# Mutating a nanobody against the putative aminoacrylate peracid reductase RutC

Target, bacterial RutC: MSKKRVYDALAAEPPEGTWSNCLVVSRHVYIAGMTSRSSEFNKIVGDTAYEQSKVIFEKIKALIEAAGGSMADIVKLNIFLLDIGDRQQVWDARRKYFEGDFPVSTLLEVSKLVDPRMLVEIEAVGYLDSNQN

Starting nanobody, numbered sequentially along the chain: EVQLVESGGGLVQPGGSLRLSCAASGFTSDLTLDSWVRQAPGKGLEWIGRILTGVLTSYNPSLESLVTISRDNSKNTLYLQMNSLRAEDTATYYCAREDLDLRTGGSGMDYWGQGTTVTVSS

The predicted pose of the binder on its target:
Amino acid sequence: MSKKRVYDALAAEPPEGTWSNCLVVSRHVYIAGMTSRSSEFNKIVGDTAYEQSKVIFEKIKALIEAAGGSMADIVKLNIFLLDIGDRQQVWDARRKYFEGDFPVSTLLEVSKLVDPRMLVEIEAVGYLDSNQN
Amino acid sequence: EVQLVESGGGLVQPGGSLRLSCAASGFTSDLTLDSWVRQAPGKGLEWIGRILTGVLTSYNPSLESLVTISRDNSKNTLYLQMNSLRAEDTATYYCAREDLDLRTGGSGMDYWGQGTTVTVSS
């Protein structure tokens, strides 16, 4: 069973020898925690958890599509918030990206994210062809 | 009312450079996914690239070395810079915008400009 690294420039690749943003193993797609950080290191796009989450979901969408799937193939989301009071904003953003049966979800508050301007980080797991039959 | 209007097309010599503009008006959000697409005479649509929220870019790999997409938020204008132009770059160039607040789960872009024509010829 081999693994395949997948890229999309909307989710900037990390330095060599650190991690992968997206790996495909058989039909399983593993997407690293995404934030709204731009490739321009000094910018976190969006001032609210809602705005940041929409950028994050666009990155997740780009990666699952690069893996040969679609957002319908996302089966699990893990959502990390700096402030649990922002959860409704994340849920409002999520509703824009899914229909029918939504992915399973874990949502929790954390004490810190890598940059203090980051309000939300989301990781995802996909399964290719999950909507067949 | 929402509009996208392309400009900057025209005749350019091979090896030349050109910057196309796409003026956006009537939009209430800057949370957008903006794209440039072109259509050569007698051909289908060819995706050039996209810019998410005016910051994060992704390009068609076959064009990546020749093009740059940017957005000037103060002018609500999307740009396509093209370099080292060739006869095969002759096409009508369109900008398109997807408003992430109005996302419906469908495919394709929500708004399109009317296009601007670029001709690369001696």

All structures and binding outcomes described here were predicted by computation, and none was measured.

## 1. Asp101Thr

Replacing Asp101 in the binder's CDR3 with threonine raised predicted affinity over the starting design. Aspartate had formed a salt bridge with target Lys54, a hydrogen bond to Tyr50 and a backbone hydrogen bond to Lys96. Threonine instead rested against target Glu51, and the nanobody shifted.

Binder Arg50 and Glu98 gained salt bridges to target Glu65 and Lys54, respectively, while binder Leu31, Val55 and Leu100 lost contacts. The benefit may have come from this rearrangement more than from threonine itself. The variant became the parent, the design on which further mutations were made.

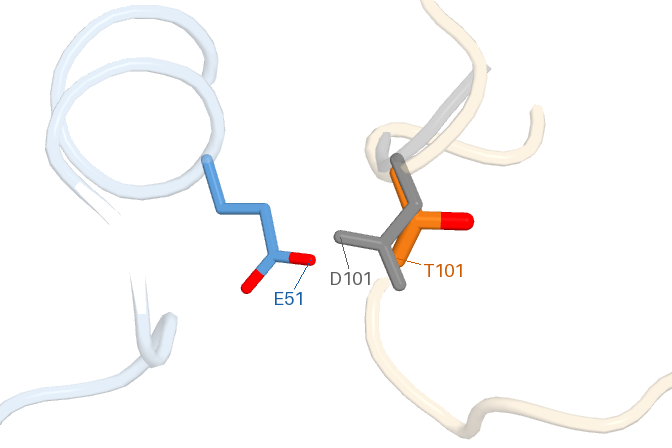
Asp101Thr beside target Glu51, with the old binder laid onto the new pose, the old side chain gray, the new one orange and the target blue. Throughout, dashed lines are the polar contacts of just the one model drawn; some don't hold up in repeat predictions, and the text doesn't count them.

## 2. Leu33His

The CDR1 mutation Leu33His ranked far lower than the parent and was discarded. Leucine had lain against target Glu58, whose side-chain carbons offer a nonpolar surface despite the charged tip. The histidine variant could not be placed reliably, so a poor fit of its rigid, polar ring was only a possible explanation.

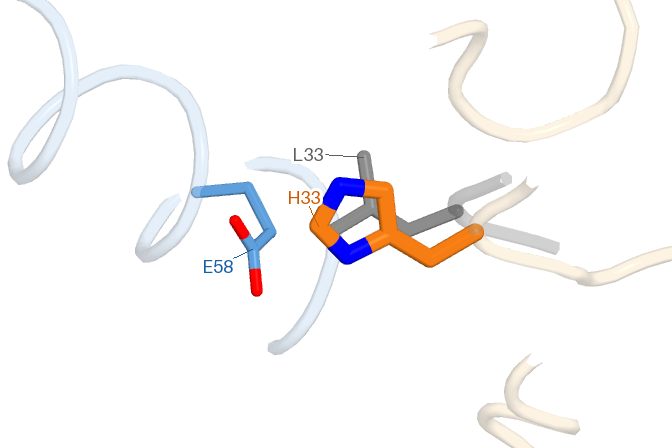
Leu33His with target Glu58.

## 3. Thr53Tyr

With Thr53Tyr in CDR2, the nanobody was expected to be a much weaker binder, and the parent stayed. Threonine had only grazed target Val45 and Val55. A bulky aromatic ring may have lacked room there, although no trustworthy model of the complex emerged to show a clash.

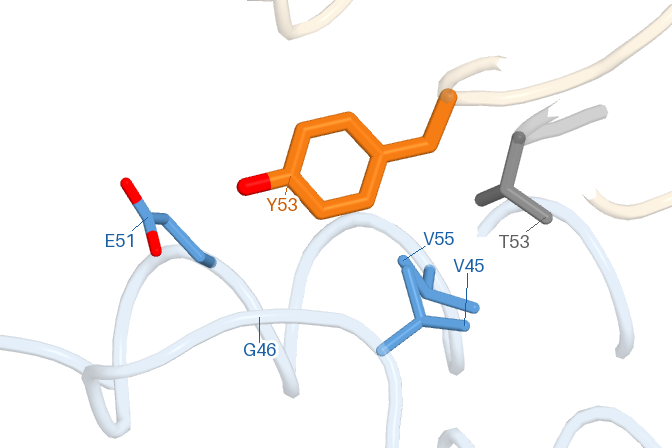
Thr53Tyr near target Val45, Gly46, Glu51 and Val55.

## 4. Leu33Gly and Arg103His

Combining Leu33Gly in CDR1 with Arg103His in CDR3 gave a variant that scored far below the parent. Binder Leu33 had touched target Glu58, while binder Arg103 had leaned on target Tyr50 and made a backbone hydrogen bond to Lys96. Glycine removed a side chain and histidine shortened another, but the binding arrangement was uncertain and neither could be blamed alone. Both were dropped.

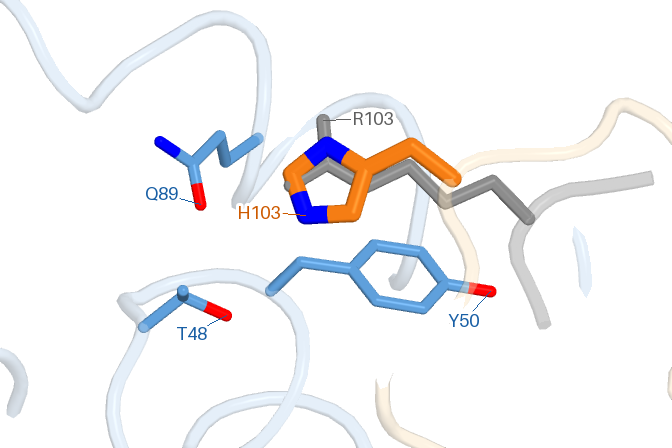
Arg103His with target Thr48, Tyr50 and Gln89.

## 5. Ser58Asn and Leu102Val

Predicted affinity was lower with Ser58Asn in CDR2 and Leu102Val in CDR3, so neither was kept. Asparagine preserved serine's hydrogen bond to target Asp8 and its contact with Leu10, and valine retained the backbone hydrogen bond to target Tyr50. Elsewhere, binder Ser107 gained contact with target Lys96, and binder Arg50 left target Leu10. These modest differences did not clearly explain the decline.

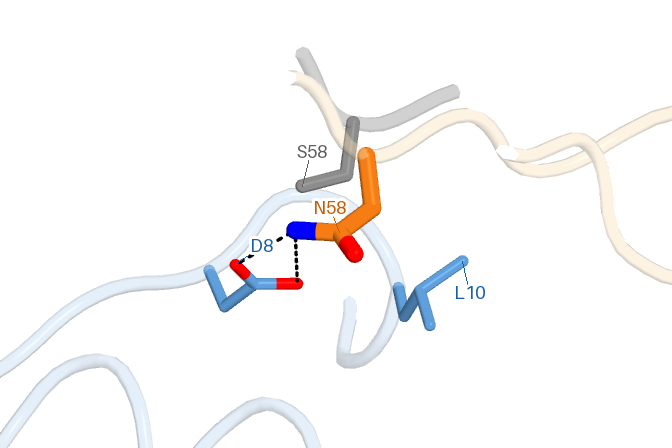
Ser58Asn beside target Asp8 and Leu10.

## 6. Thr53Gly

Removing a CDR2 side chain through Thr53Gly produced a variant that ranked higher and became the new parent. Glycine still brushed target Val45 but no longer reached target Val55, against which the neighbouring binder Leu52 now settled. Binder Arg50 lost its salt bridge to target Glu65, and binder Leu56 lost contact with target Leu10. Together with the tyrosine result, this suggested that small size or backbone freedom at position 53 helped the loop seat itself.

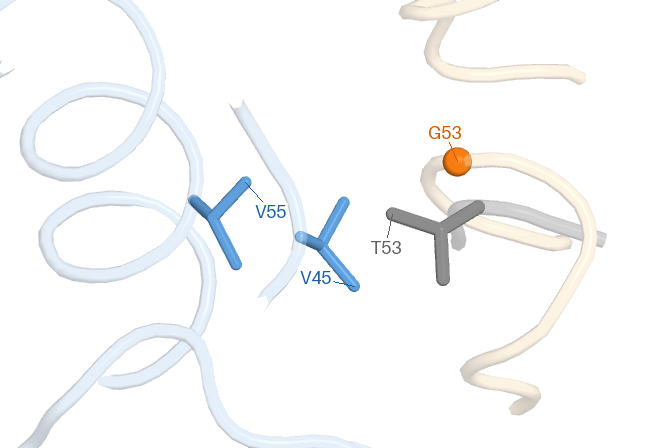
Thr53Gly with target Val45 and Val55.

## 7. Leu31Thr

Leu31Thr in CDR1 sharply lowered predicted affinity and was rejected. Leucine had rested on Glu51 in a target helix. Threonine, being shorter, more polar and branched close to the backbone, may have covered that surface poorly, but the variant's position was too uncertain to tell.

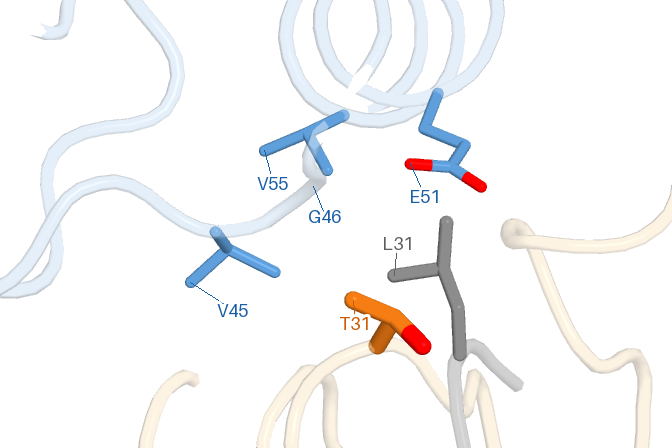
Leu31Thr near target Val45, Gly46, Glu51 and Val55.

## 8. Leu31Phe and Gly53Phe

The variant carrying Leu31Phe in CDR1 and Gly53Phe in CDR2 ranked far below the parent, which was retained. Binder Leu31 had contacted target Glu51 and binder Gly53 had skimmed target Val45, but the new contacts could not be modelled reliably. Crowding at position 53 would fit the earlier tyrosine result, although the effect of Leu31Phe could not be separated from it.

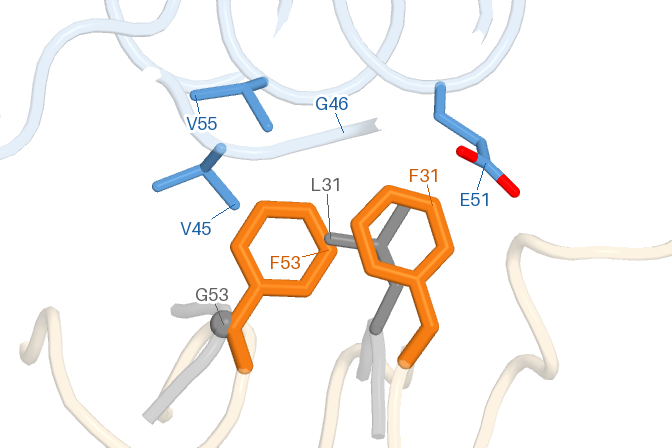
Leu31Phe and Gly53Phe with target Val45, Gly46, Glu51 and Val55.

## 9. Val55Ser and Ser107Glu

A much weaker binder was predicted when Val55Ser in CDR2 accompanied Ser107Glu in CDR3, and the pair was set aside. Valine had nestled against target Ser38 and Phe41, whereas serine kept only Phe41, an aromatic partner better suited to a nonpolar group. Glutamate, like the serine it replaced, hardly met target Lys96 and formed no salt bridge. Binder Arg50 also lost its salt bridge with target Asp8. Either mutation could have contributed.

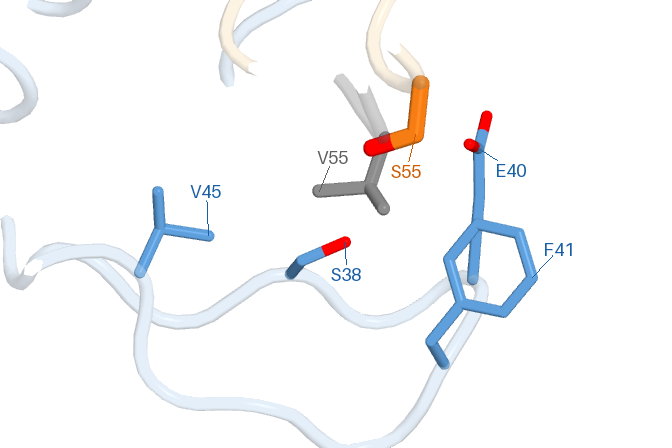
Val55Ser among target Ser38, Glu40, Phe41 and Val45.

## 10. Arg50Tyr and Gly106His

Arg50Tyr in CDR2 with Gly106His in CDR3 scored below the parent and was not carried forward. Tyrosine lay against target Leu10 but could not replace arginine's salt bridge to Asp8. Histidine made only glancing contact with target Arg95 and Lys96, as glycine had, and also with Glu99. Binder Gly105 gained a backbone hydrogen bond to target Lys96. The missing charge pair was a plausible cause, though it was not isolated.

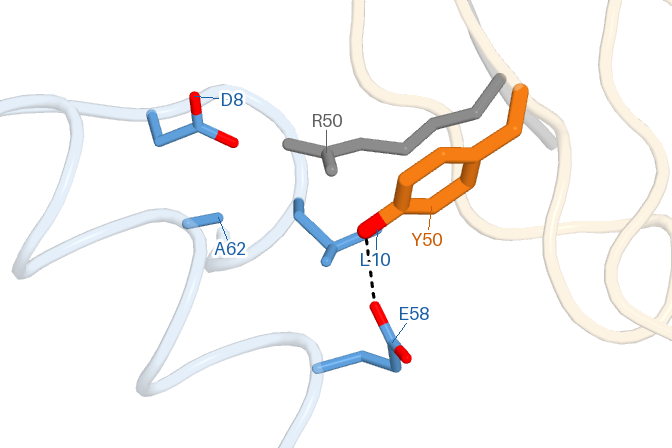
Arg50Tyr with target Asp8, Leu10, Glu58 and Ala62.

## 11. Thr101Glu and Leu102Ser

The adjacent CDR3 mutations Thr101Glu and Leu102Ser gave higher predicted affinity, and both entered the parent. Where threonine had touched target Glu51, glutamate formed salt bridges with target Lys54 and Lys96. It also lay against Tyr50, hydrogen-bonded to it, and made a backbone hydrogen bond to Lys96. Serine had no persistent target contact, giving up leucine's backbone hydrogen bonds to Tyr50 and Lys96.

Binder Leu31, Val55 and Leu100 gained packing, while Leu52 and Thr104 lost contacts. Binder Glu98 also ceased to sit near the like-charged target Glu58. Glutamate's reach to the lysines offered an attractive explanation, but serine may have helped by reshaping the loop.

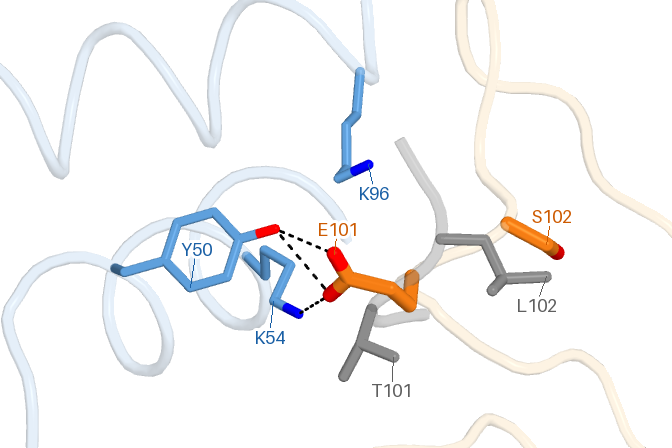
Thr101Glu and Leu102Ser with target Tyr50, Lys54 and Lys96, the old binder laid onto the new pose.

## 12. Gly105Tyr

Gly105Tyr in CDR3 ranked lower, leaving the parent unchanged. Tyrosine kept glycine's main-chain hydrogen bond with the backbone of target Lys96 and added contacts with Tyr97, Phe98 and Glu99. However, binder Glu101 lost its salt bridge to target Lys96, binder Arg103 lost packing on that lysine, and binder Leu100 left target Lys54. The added surface apparently did not repay the disturbance.

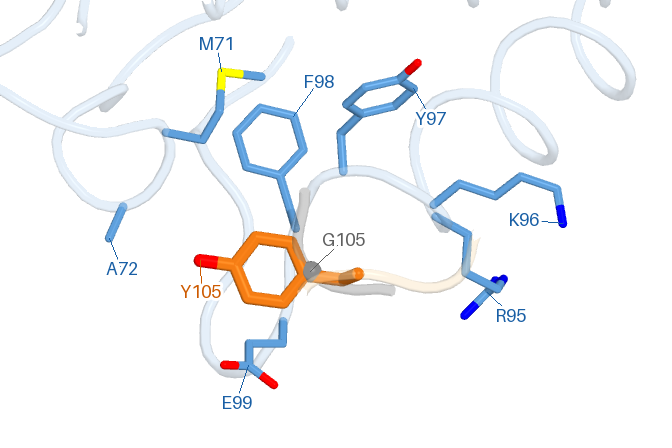
Gly105Tyr near target Lys96, Tyr97, Phe98 and Glu99.

## 13. Leu100Trp

Predicted affinity fell steeply with Leu100Trp in CDR3, so leucine stayed. Tryptophan met the same target residues, Lys54 and Glu58, but its bulk seemed to displace its neighbours. Binder Leu31 and Glu101 lost packing on target Lys54 and Tyr50, respectively, and binder Glu98 approached the like-charged target Glu58. Renewed contact between binder Leu52 and target Val55 apparently could not compensate, nor could the separation of binder Arg103 from the positive target Lys61.

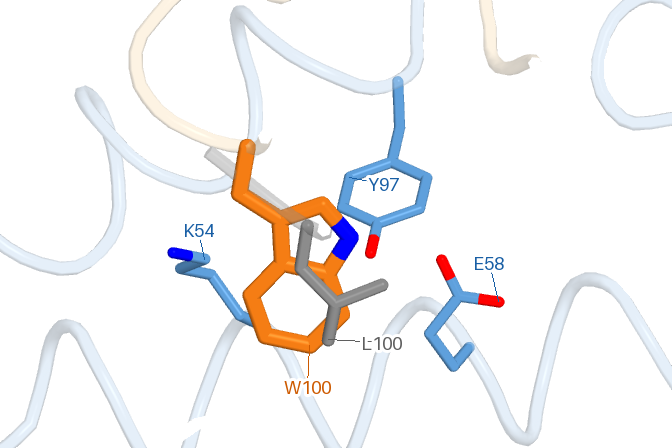
Leu100Trp with target Lys54, Glu58 and Tyr97.

## 14. Gly106Pro

The CDR3 variant Gly106Pro was expected to be a far weaker binder and was discarded. Glycine had hydrogen-bonded to target Lys96, backbone to backbone. Proline, which lacks an amide hydrogen and restricts the chain, lost that bond and lay against target Tyr97, Phe98 and Glu99. Binder Arg103 gained a hydrogen bond to the Lys96 backbone, but binder Glu101 lost packing on target Tyr50 and binder Glu98 neared target Glu58. The loop probably benefited from glycine's flexible, bond-donating backbone.

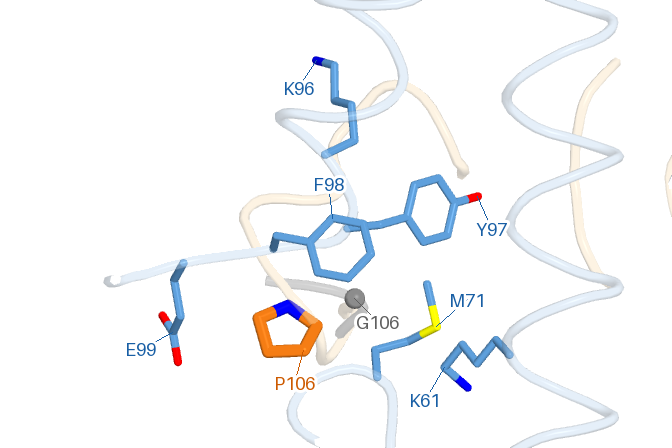
Gly106Pro beside target Lys96, Tyr97, Phe98 and Glu99.

## 15. Arg50Trp

Arg50Trp in CDR2 scored far below the parent and was dropped. Arginine had paired with target Asp8 while resting on Leu10, and no dependable arrangement was found for tryptophan. As with tyrosine earlier, an uncharged ring could not supply the salt bridge, suggesting that this site favored a flexible, positive side chain.

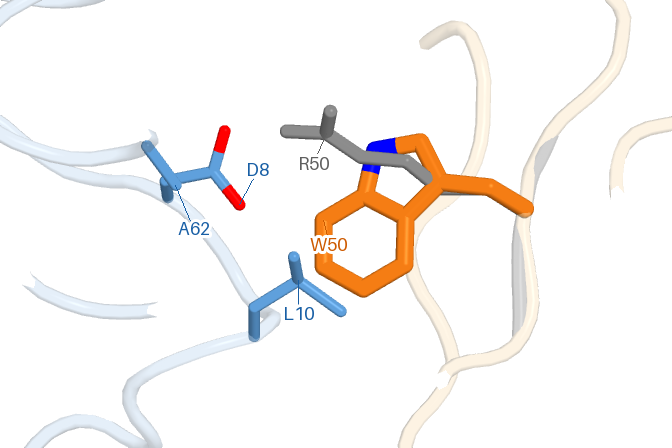
Arg50Trp with target Asp8, Leu10 and Ala62, the variant laid onto the parent's pose.

## 16. Ser58Ile

With Ser58Ile in CDR2, predicted affinity was much lower, and serine was retained. Serine had hydrogen-bonded to target Asp8 and fitted against Ala9 and Leu10, while the isoleucine variant's placement remained unresolved. Isoleucine added bulk and removed a hydroxyl, either of which could have hurt beside this target loop.

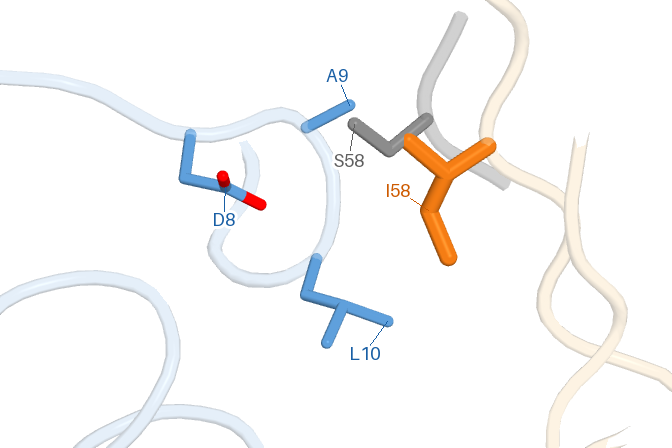
Ser58Ile beside target Asp8, Ala9 and Leu10.

## 17. Glu101Asp and Gly106Pro

Pairing Glu101Asp with Gly106Pro in CDR3 gave a lower-ranking variant, which was not kept. Aspartate, one carbon shorter, only grazed target Tyr50 and Lys54, losing glutamate's salt bridges and hydrogen bonds. Proline again gave up the backbone bond to target Lys96, and touched Phe98 and Glu99. Yet the decline was milder than with proline alone, which the contacts did not clearly explain. Aspartate had also reached Lys54 in the starting design, so its effect seemed to depend on the surrounding loop.

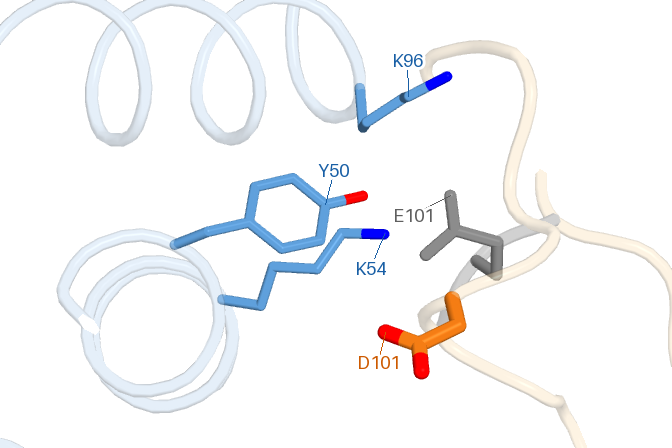
Glu101Asp with target Tyr50, Lys54 and Lys96.

## 18. Leu56Asn

Leu56Asn in CDR2 ranked far lower than the parent and was rejected. Leucine had sat against target Ser38 and Lys59. Asparagine instead contacted target Leu10 and hydrogen-bonded to its backbone, and the nanobody moved. Binder Leu31 traded target Lys54 for Val45, while binder Leu52 and Val55 lost target Glu58 and Val45, respectively. Binder Glu98 gained a salt bridge to target Lys54 but also approached Glu58. Leucine's nonpolar packing had probably helped hold CDR2 in place.

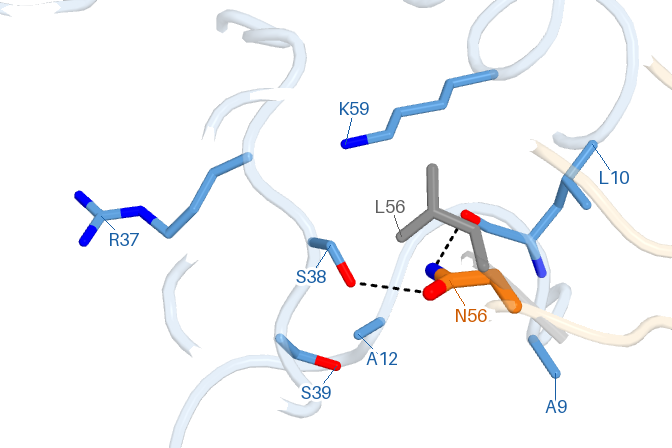
Leu56Asn near target Leu10, Ser38 and Lys59.

## The final design and what the predictions favored

The best design was variant 11, which differed from the start by Thr53Gly, Asp101Glu and Leu102Ser. It ranked far above the starting nanobody, and its interface was predicted with confidence.

Final sequence: EVQLVESGGGLVQPGGSLRLSCAASGFTSDLTLDSWVRQAPGKGLEWIGRILGGVLTSYNPSLESLVTISRDNSKNTLYLQMNSLRAEDTATYYCAREDLESRTGGSGMDYWGQGTTVTVSS

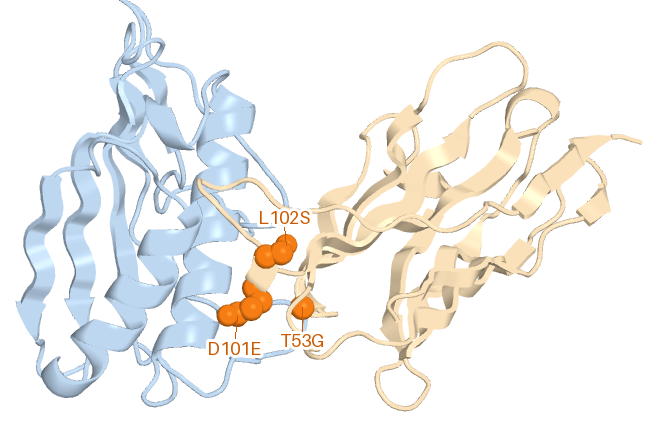
The whole final complex, with the target pale blue, the binder pale orange and the side chains that differ from the start as orange spheres.

In the binder's CDR3, the predictions favored glutamate at 101, tested alongside serine at 102, reaching target Tyr50, Lys54 and Lys96. Binder Arg103 paired with target Glu58, and glycines at 105 and 106 bonded to the backbone of target Lys96. In CDR2, they favored positive Arg50 and small, polar Ser58 facing target Asp8 and Leu10, with glycine at binder position 53.

Medium-sized nonpolar side chains supplied much of the remaining packing. Binder Leu31 and Leu100 lay along the target helix around Lys54, Leu52 met target Leu10 and Glu58, and binder Val55 and Leu56 covered the loop bearing target Ser38, Phe41 and Val45. Leucine was also best left at binder position 33.

The predictions argued against aromatic rings at binder positions 50, 53, 100 and 105, polar replacements for the leucines at 31, 33 and 56, isoleucine at 58 and proline at 106. They favored side chains that fitted while leaving their neighbours' interactions intact over larger ones that merely touched more of the target.